Researcher: A phenylalanine on one of the target's strands meets both helices of this 72-residue minibinder. The target is a thiamin/hydroxymethyl pyrimidine-binding YkoF putative domain-containing protein from Bacillota.

Its sequence is: MITCQVSLFPLGREDYEKVVLKVLDRLKGFNVEMELTPLSTVIRGDDEEVWKAVRDLYEEGRKEGGKVIFTVTMTNTMYSPIEVGS

The starting binder, our first template, is: SKLVKKILKKLYKLEKEFAKEIKEANKEEEEASEEEEGDEEEVEEKFEKIATLIDIAIIINDLAFFLRIIFA

Here is the predicted structure of the unmutated complex.
């Protein structure tokens, strides 16, 4: 099982939000869990599914966005949900 | 552990603020480019500003992600 955080930053594009939404919509085609954070998406699932999803996100992001910054941080360890004390 | 949760909350709040700043910077860059009187060097400097904001946001993202791994 892999948990990873991915971020896609199209540079200087008016359709920035369209690119991000289109790329995120592709995750529905993969058997992965998804959590949105303000600047990234956390993806969790089977190793092969996560690798395929990450590659697909980059390829589609580059295709749609042109110049992009794409970041991936991966772990095979536990990843806690955010629990904020109140 | 309560310190870590407090830090995570602050990091995600900062991420939200940087997301807003990046979106605004991209929008302003796009609008300036459409005016057709843009100086290519000014456009490149605006892209460098956007990239700087993104670099800082990436650091904040990684800190939050790292803390969630350790705290799991």
């Amino acid at each position: 099982m892999i948990t990873c955080q991915v971020s896609l930053f199209p540079l200087g594009r008016e359709d920035y939000e369209k690119v991000v939404l289109k790329v995120l919509d592709r995750l529905k085609g993969f058997n992965v869990e998804m959590e949105l954070t303000p600047l990234s998406t956390v993806i969790r699932g089977d190793d092969e599914e996560v690798w395929k999803a990450v590659r697909d996100l980059y390829e589609e992001g580059r295709k749609e966005g042109g110049k992009v910054i794409f970041t991936v941080t991966m772990t095979n360890t536990m990843y806690s949900p955010i629990e904020v004390g109140s | 552990s309560k310190l870590v949760k407090k830090i995570l909350k602050k990091l995600y709040k900062l991420e939200k603020e940087f997301a807003k700043e990046i979106k605004e910077a991209n929008k302003e860059e796009e609008e300036a480019s459409e005016e057709e009187e843009g100086d290519e060097e000014e456009v490149e400097e605006k892209f460098e500003k956007i990239a700087t904001l993104i670099d800082i946001a990436i650091i904040i993202n990684d800190l939050a992600f790292f803390l969630r791994i350790i705290f799991a």

Modeller: Every structure and binding effect here comes from computation, not experiment.

Researcher: Can I order E15->L without worrying about losing binding?

Modeller: Yes, binding is predicted to improve. On binder helix 1, both side chains lie against target P38 and L39. Leucine probably helps by removing a negative charge from that nonpolar loop. It joins the template.

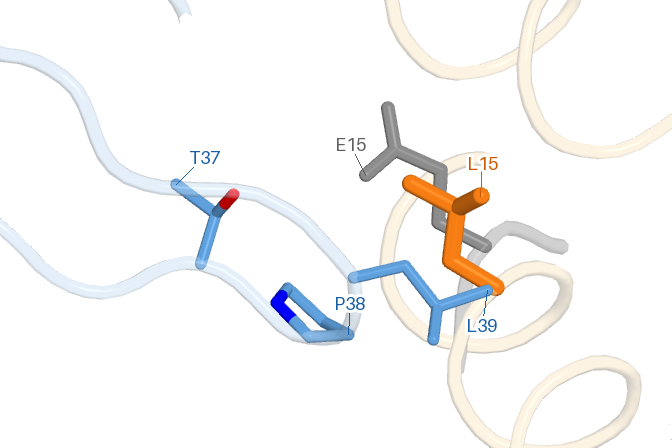
E15->L beside target T37, P38 and L39, with the old side chain gray, the new one orange and target residues blue. Only one of the repeated predictions is pictured each time, with dashes for its possible hydrogen bonds; the description keeps to bonds found in a majority of the models.

Researcher: What's the effect of E30->Y on binding?

Modeller: Positive, as modelled. The helix 1 glutamate hydrogen-bonds to the backbone of target E14 but sits near its negative charge. Tyrosine instead rests against target G12 and E14, plausibly relieving repulsion. It carries forward.

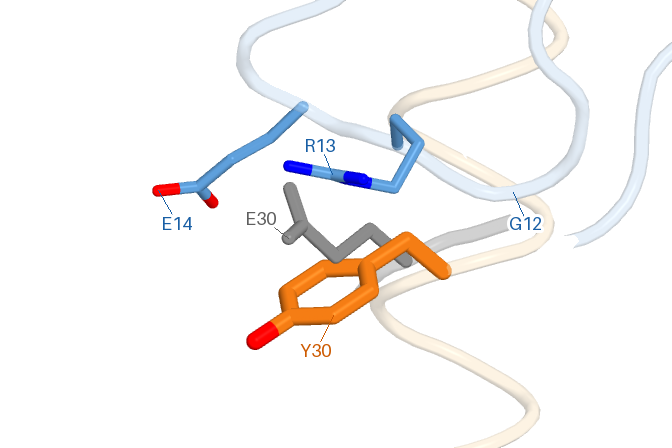
E30->Y beside target G12, R13 and E14.

Researcher: Does Y12->I make the association less stable?

Modeller: Yes, predicted stability falls. On helix 1, tyrosine covers target T37 and P38. Isoleucine keeps P38 and reaches target I82 but loses T37, so the broad ring may fit better. The template keeps Y12.

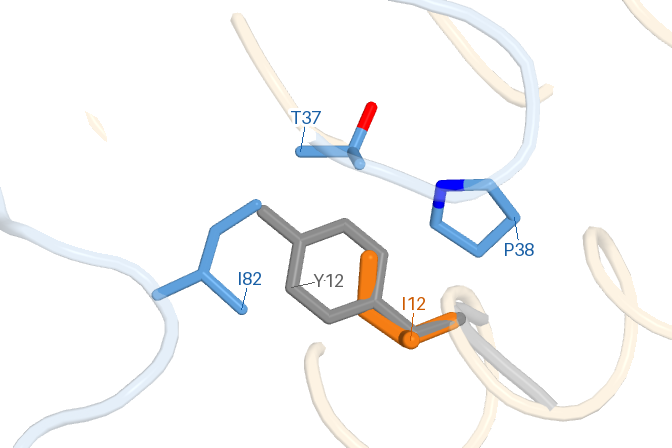
Y12->I beside target T37, P38 and I82.

Researcher: Can I order D62->Q without losing binding?

Modeller: Yes, binding is expected to hold steady. The helix 2 aspartate hydrogen-bonds to target Q5 and T73. Glutamine bonds only to T73 but also leans against it, apparently an even trade. D62 stays.

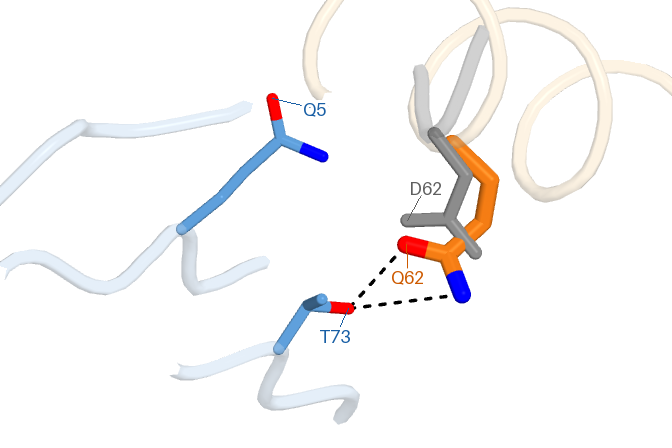
D62->Q beside target Q5 and T73.

Researcher: What's the effect of F18->Q + I50->L?

Modeller: Positive, by prediction. On helix 1, glutamine settles against target L39, which phenylalanine only grazes. On helix 2, position 50 brushes target L11 either way, and leucine also skims G12. A few contacts disappear elsewhere, and neither replacement can be credited alone. Both enter the template.

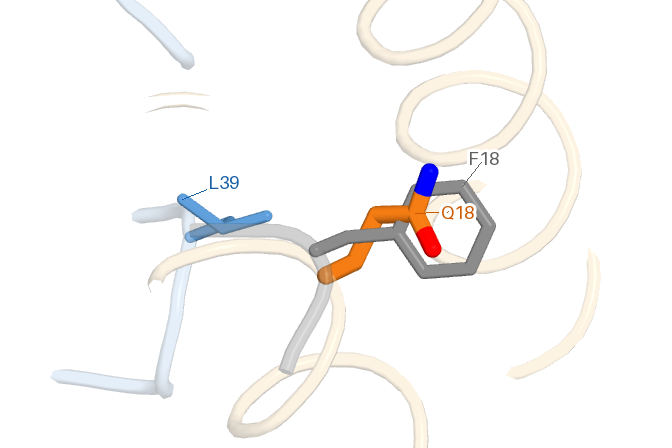
F18->Q beside target L39.

Researcher: Does E29->L destabilize the association?

Modeller: No, the modelled association becomes more stable. Glutamate on helix 1 hardly reaches target G12, whereas leucine sits against it. Glycine leaves the loop backbone accessible, which may suit a nonpolar neighbour. L29 is kept.

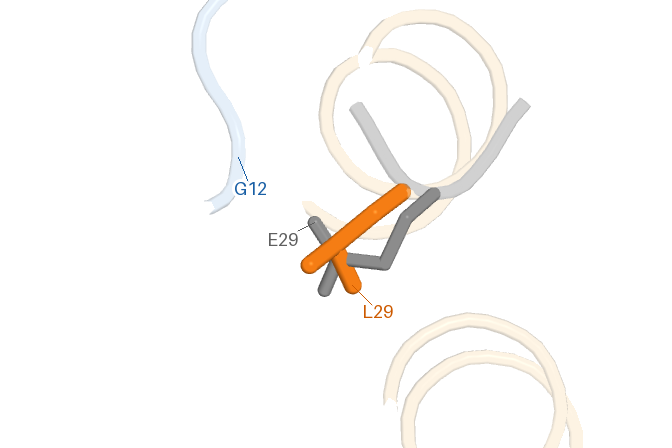
E29->L beside target G12.

Researcher: Can I order N26->M and keep binding?

Modeller: Yes, predicted binding is about the same. This helix 1 asparagine hydrogen-bonds to the backbone of target P10, G12 and R13. Methionine exchanges those bonds for packing against target F9, P10, L11 and Y16, which seems to compensate. The template retains N26.

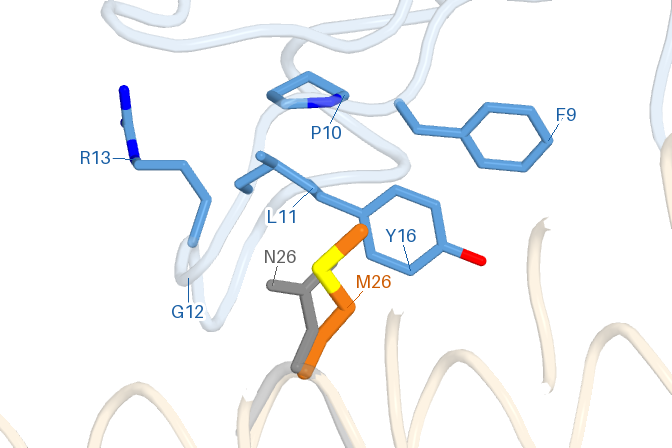
N26->M beside target F9, P10, L11, G12, R13 and Y16.

Researcher: What's the effect of D62->L?

Modeller: Neutral, as computed. Leucine gives up the hydrogen bond to target T73 and makes only glancing contact with it and Q5. That bond therefore looks dispensable, though the template is unchanged.

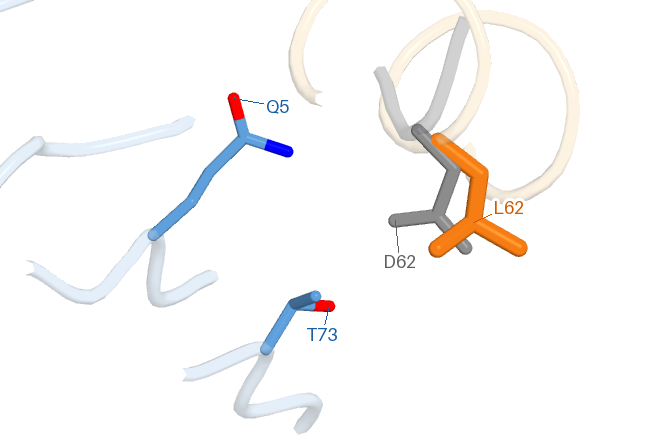
D62->L beside target Q5 and T73.

Researcher: Does L50->Y make the association less stable?

Modeller: Yes, it is predicted to weaken. Leucine now rests against target L11. Tyrosine keeps that contact and hydrogen-bonds to the backbone of target P10, while binder N26 loses its own bond there. The larger side chain may disturb how the binder holds this loop. L50 stays.

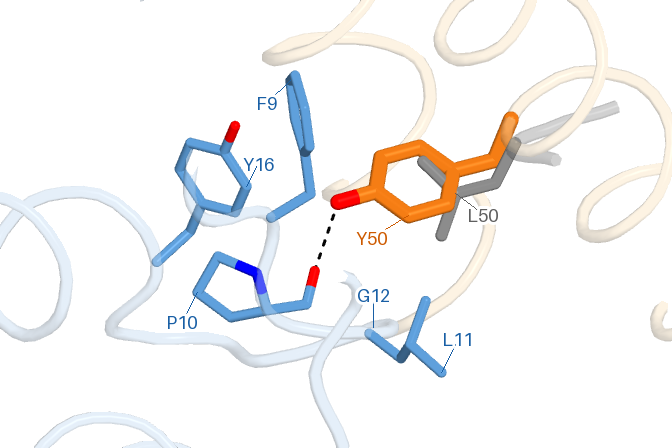
L50->Y beside target F9, P10, L11, G12 and Y16.

Researcher: Can I order K5->M without sacrificing binding?

Modeller: Yes, computed binding holds steady. Neither side chain, near the start of helix 1, makes lasting contact with the target. The template keeps K5.

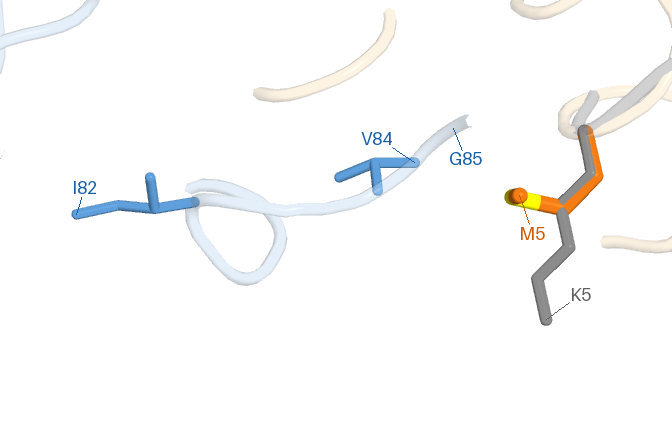
K5->M with target I82, V84 and G85.

Researcher: What's the effect of I22->K?

Modeller: Strongly negative, in the prediction. Isoleucine on helix 1 lies against the ring of target F9. Lysine still touches it and adds target L39, but burying a charge between those hydrophobic residues is probably costly. I22 remains.

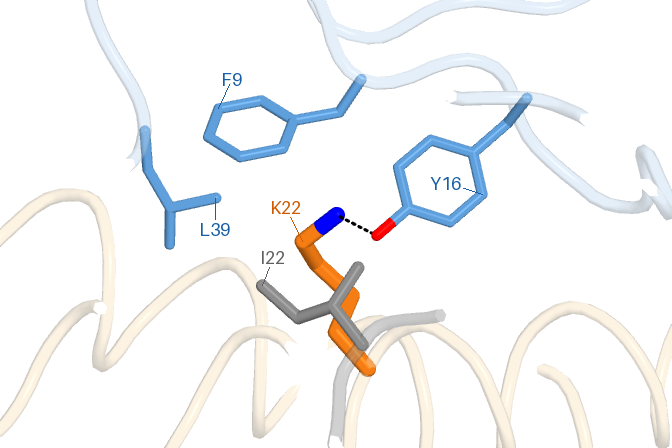
I22->K beside target F9, Y16 and L39.

Researcher: Does I54->F + N61->I destabilize the association?

Modeller: Yes, predicted stability drops sharply. Both sit on helix 2, facing the target's strands. Phenylalanine keeps the contacts with target F9 and I69 and adds L11. Isoleucine at 61 loses hydrogen bonds to target Q5, S7 and the L39 backbone, and instead presses against Q5, L39 and S40. Crowding or unsatisfied polar groups could be responsible, but this round cannot separate the replacements. Neither is kept.

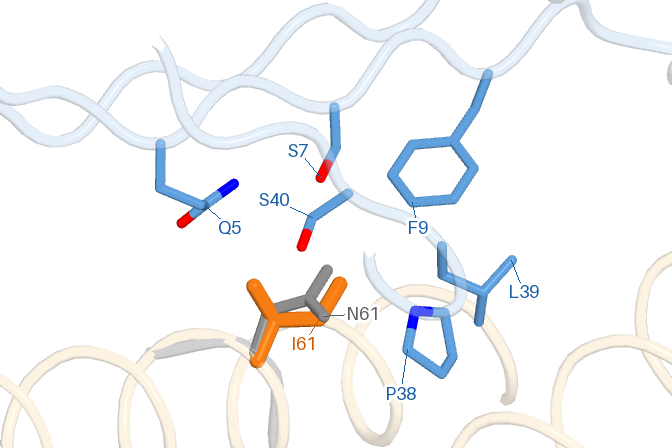
N61->I beside target Q5, S7, F9, P38, L39 and S40.

Researcher: Can I order L15->Q + N61->A without losing binding?

Modeller: Yes, little change is predicted. Alanine keeps its backbone hydrogen bond to target Q5 but loses those to S7 and L39. Glutamine preserves packing with target P38 and L39 and bonds to the L39 backbone itself, so it may compensate. The template stays as it is.

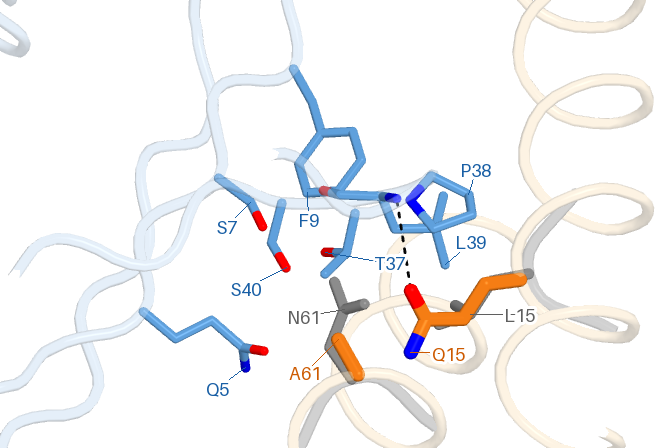
L15->Q + N61->A beside target Q5, S7, F9, T37, P38, L39 and S40.

Researcher: What's the effect of K9->I?

Modeller: Neutral, as modelled. Lysine on helix 1 has no steady partner, and isoleucine reaches V84 near the target's C-terminus. That peripheral contact seems to add little, and K9 stays.

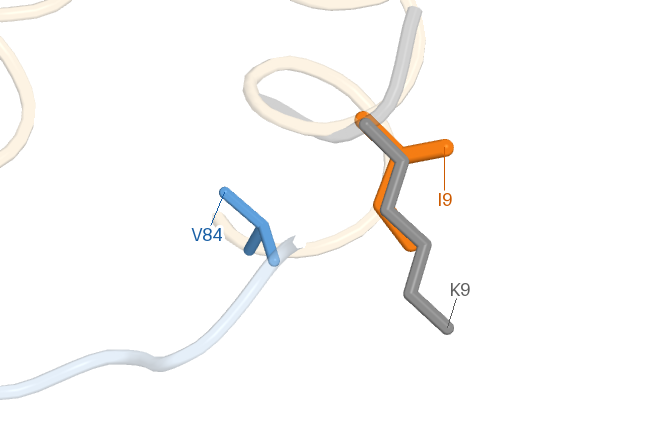
K9->I beside target V84.

Researcher: Does I54->A make the association less stable?

Modeller: Yes, far less stable by prediction. Isoleucine spans target F9 and I69, while alanine reaches only F9, probably leaving a gap over this hydrophobic patch. The template keeps I54.

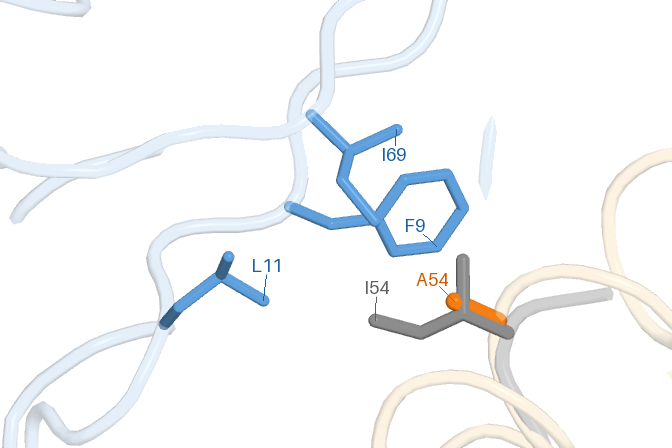
I54->A beside target F9, L11 and I69.

Researcher: Can I order K16->N and keep binding?

Modeller: Yes, binding is expected to stay level. Both residues touch target P38 from helix 1, suggesting that lysine's charge and length are unnecessary. The replacement is not carried forward.

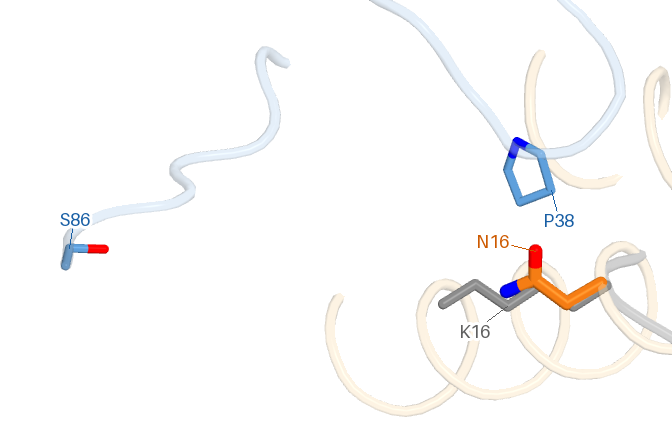
K16->N with target P38 and S86.

Researcher: What's the effect of F71->I?

Modeller: Positive, as computed. At the end of helix 2, phenylalanine only skims target S80, whereas isoleucine fits against it. Binder R68 also gains a hydrogen bond to S80 and loses one to target Y79. The smaller side chain may let this loop settle closer. I71 joins the template.

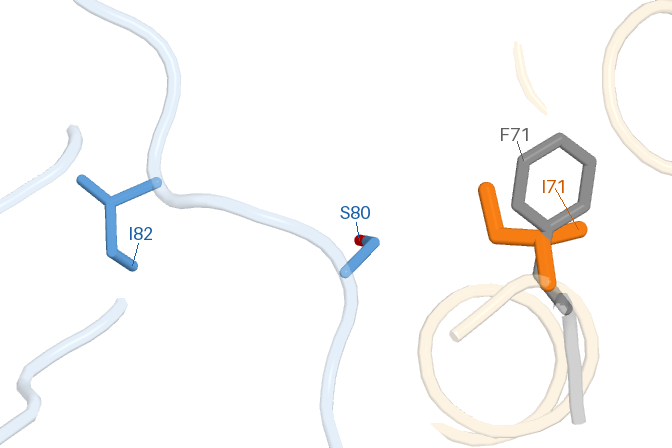
F71->I beside target S80 and I82.

Researcher: Does L15->R destabilize the association?

Modeller: No, predicted stability is about the same. Arginine keeps leucine's contacts with target P38 and L39 and adds hydrogen bonds to target Q5, T37 and S40. The cost of shedding water may offset those bonds. L15 stays.

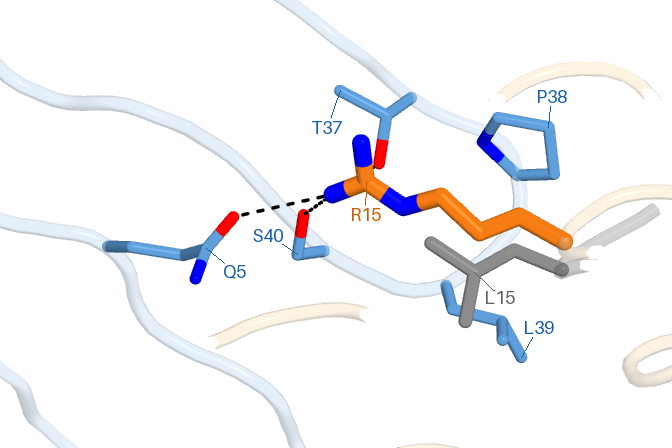
L15->R beside target Q5, T37, P38, L39 and S40.

Researcher: Which design comes out best overall?

Modeller: The one carrying E15->L + F18->Q + E29->L + E30->Y + I50->L + F71->I. Its interface is modelled with confidence, and it is predicted to bind far better than the start.

Its sequence is: SKLVKKILKKLYKLLKEQAKEIKEANKELYEASEEEEGDEEEVEEKFEKLATLIDIAIIINDLAFFLRIIIA

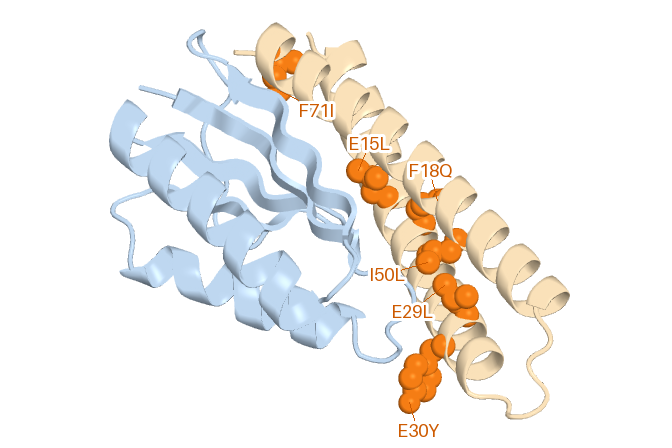
The final complex, with the target pale blue, the binder pale orange and side chains that differ from the start as orange spheres.

Researcher: So what does this target want from a binder?

Modeller: The predictions favor hydrophobic side chains over target F9, Y16 and I69, with isoleucine at binder positions 22 and 54. Beside target P38 and L39, they favor tyrosine at 12, and leucine or arginine over glutamate at 15. Along the target loop from L11 to E14, they prefer leucine at 29 and tyrosine at 30 to glutamates. Isoleucine at 71 suits target S80, while binder Q18 and L50 are supported as a pair.

Binder positions 5, 9, 16, 26 and 62 tolerate the replacements tried. Binder N61 supplies hydrogen bonds, though no round isolates their value. Binder F65 covers the target's strands and R68 forms a salt bridge with target E35, but neither is varied.

The predictions argue against lysine at 22, alanine at 54, isoleucine at 12, tyrosine at 50, and phenylalanine at 54 combined with isoleucine at 61.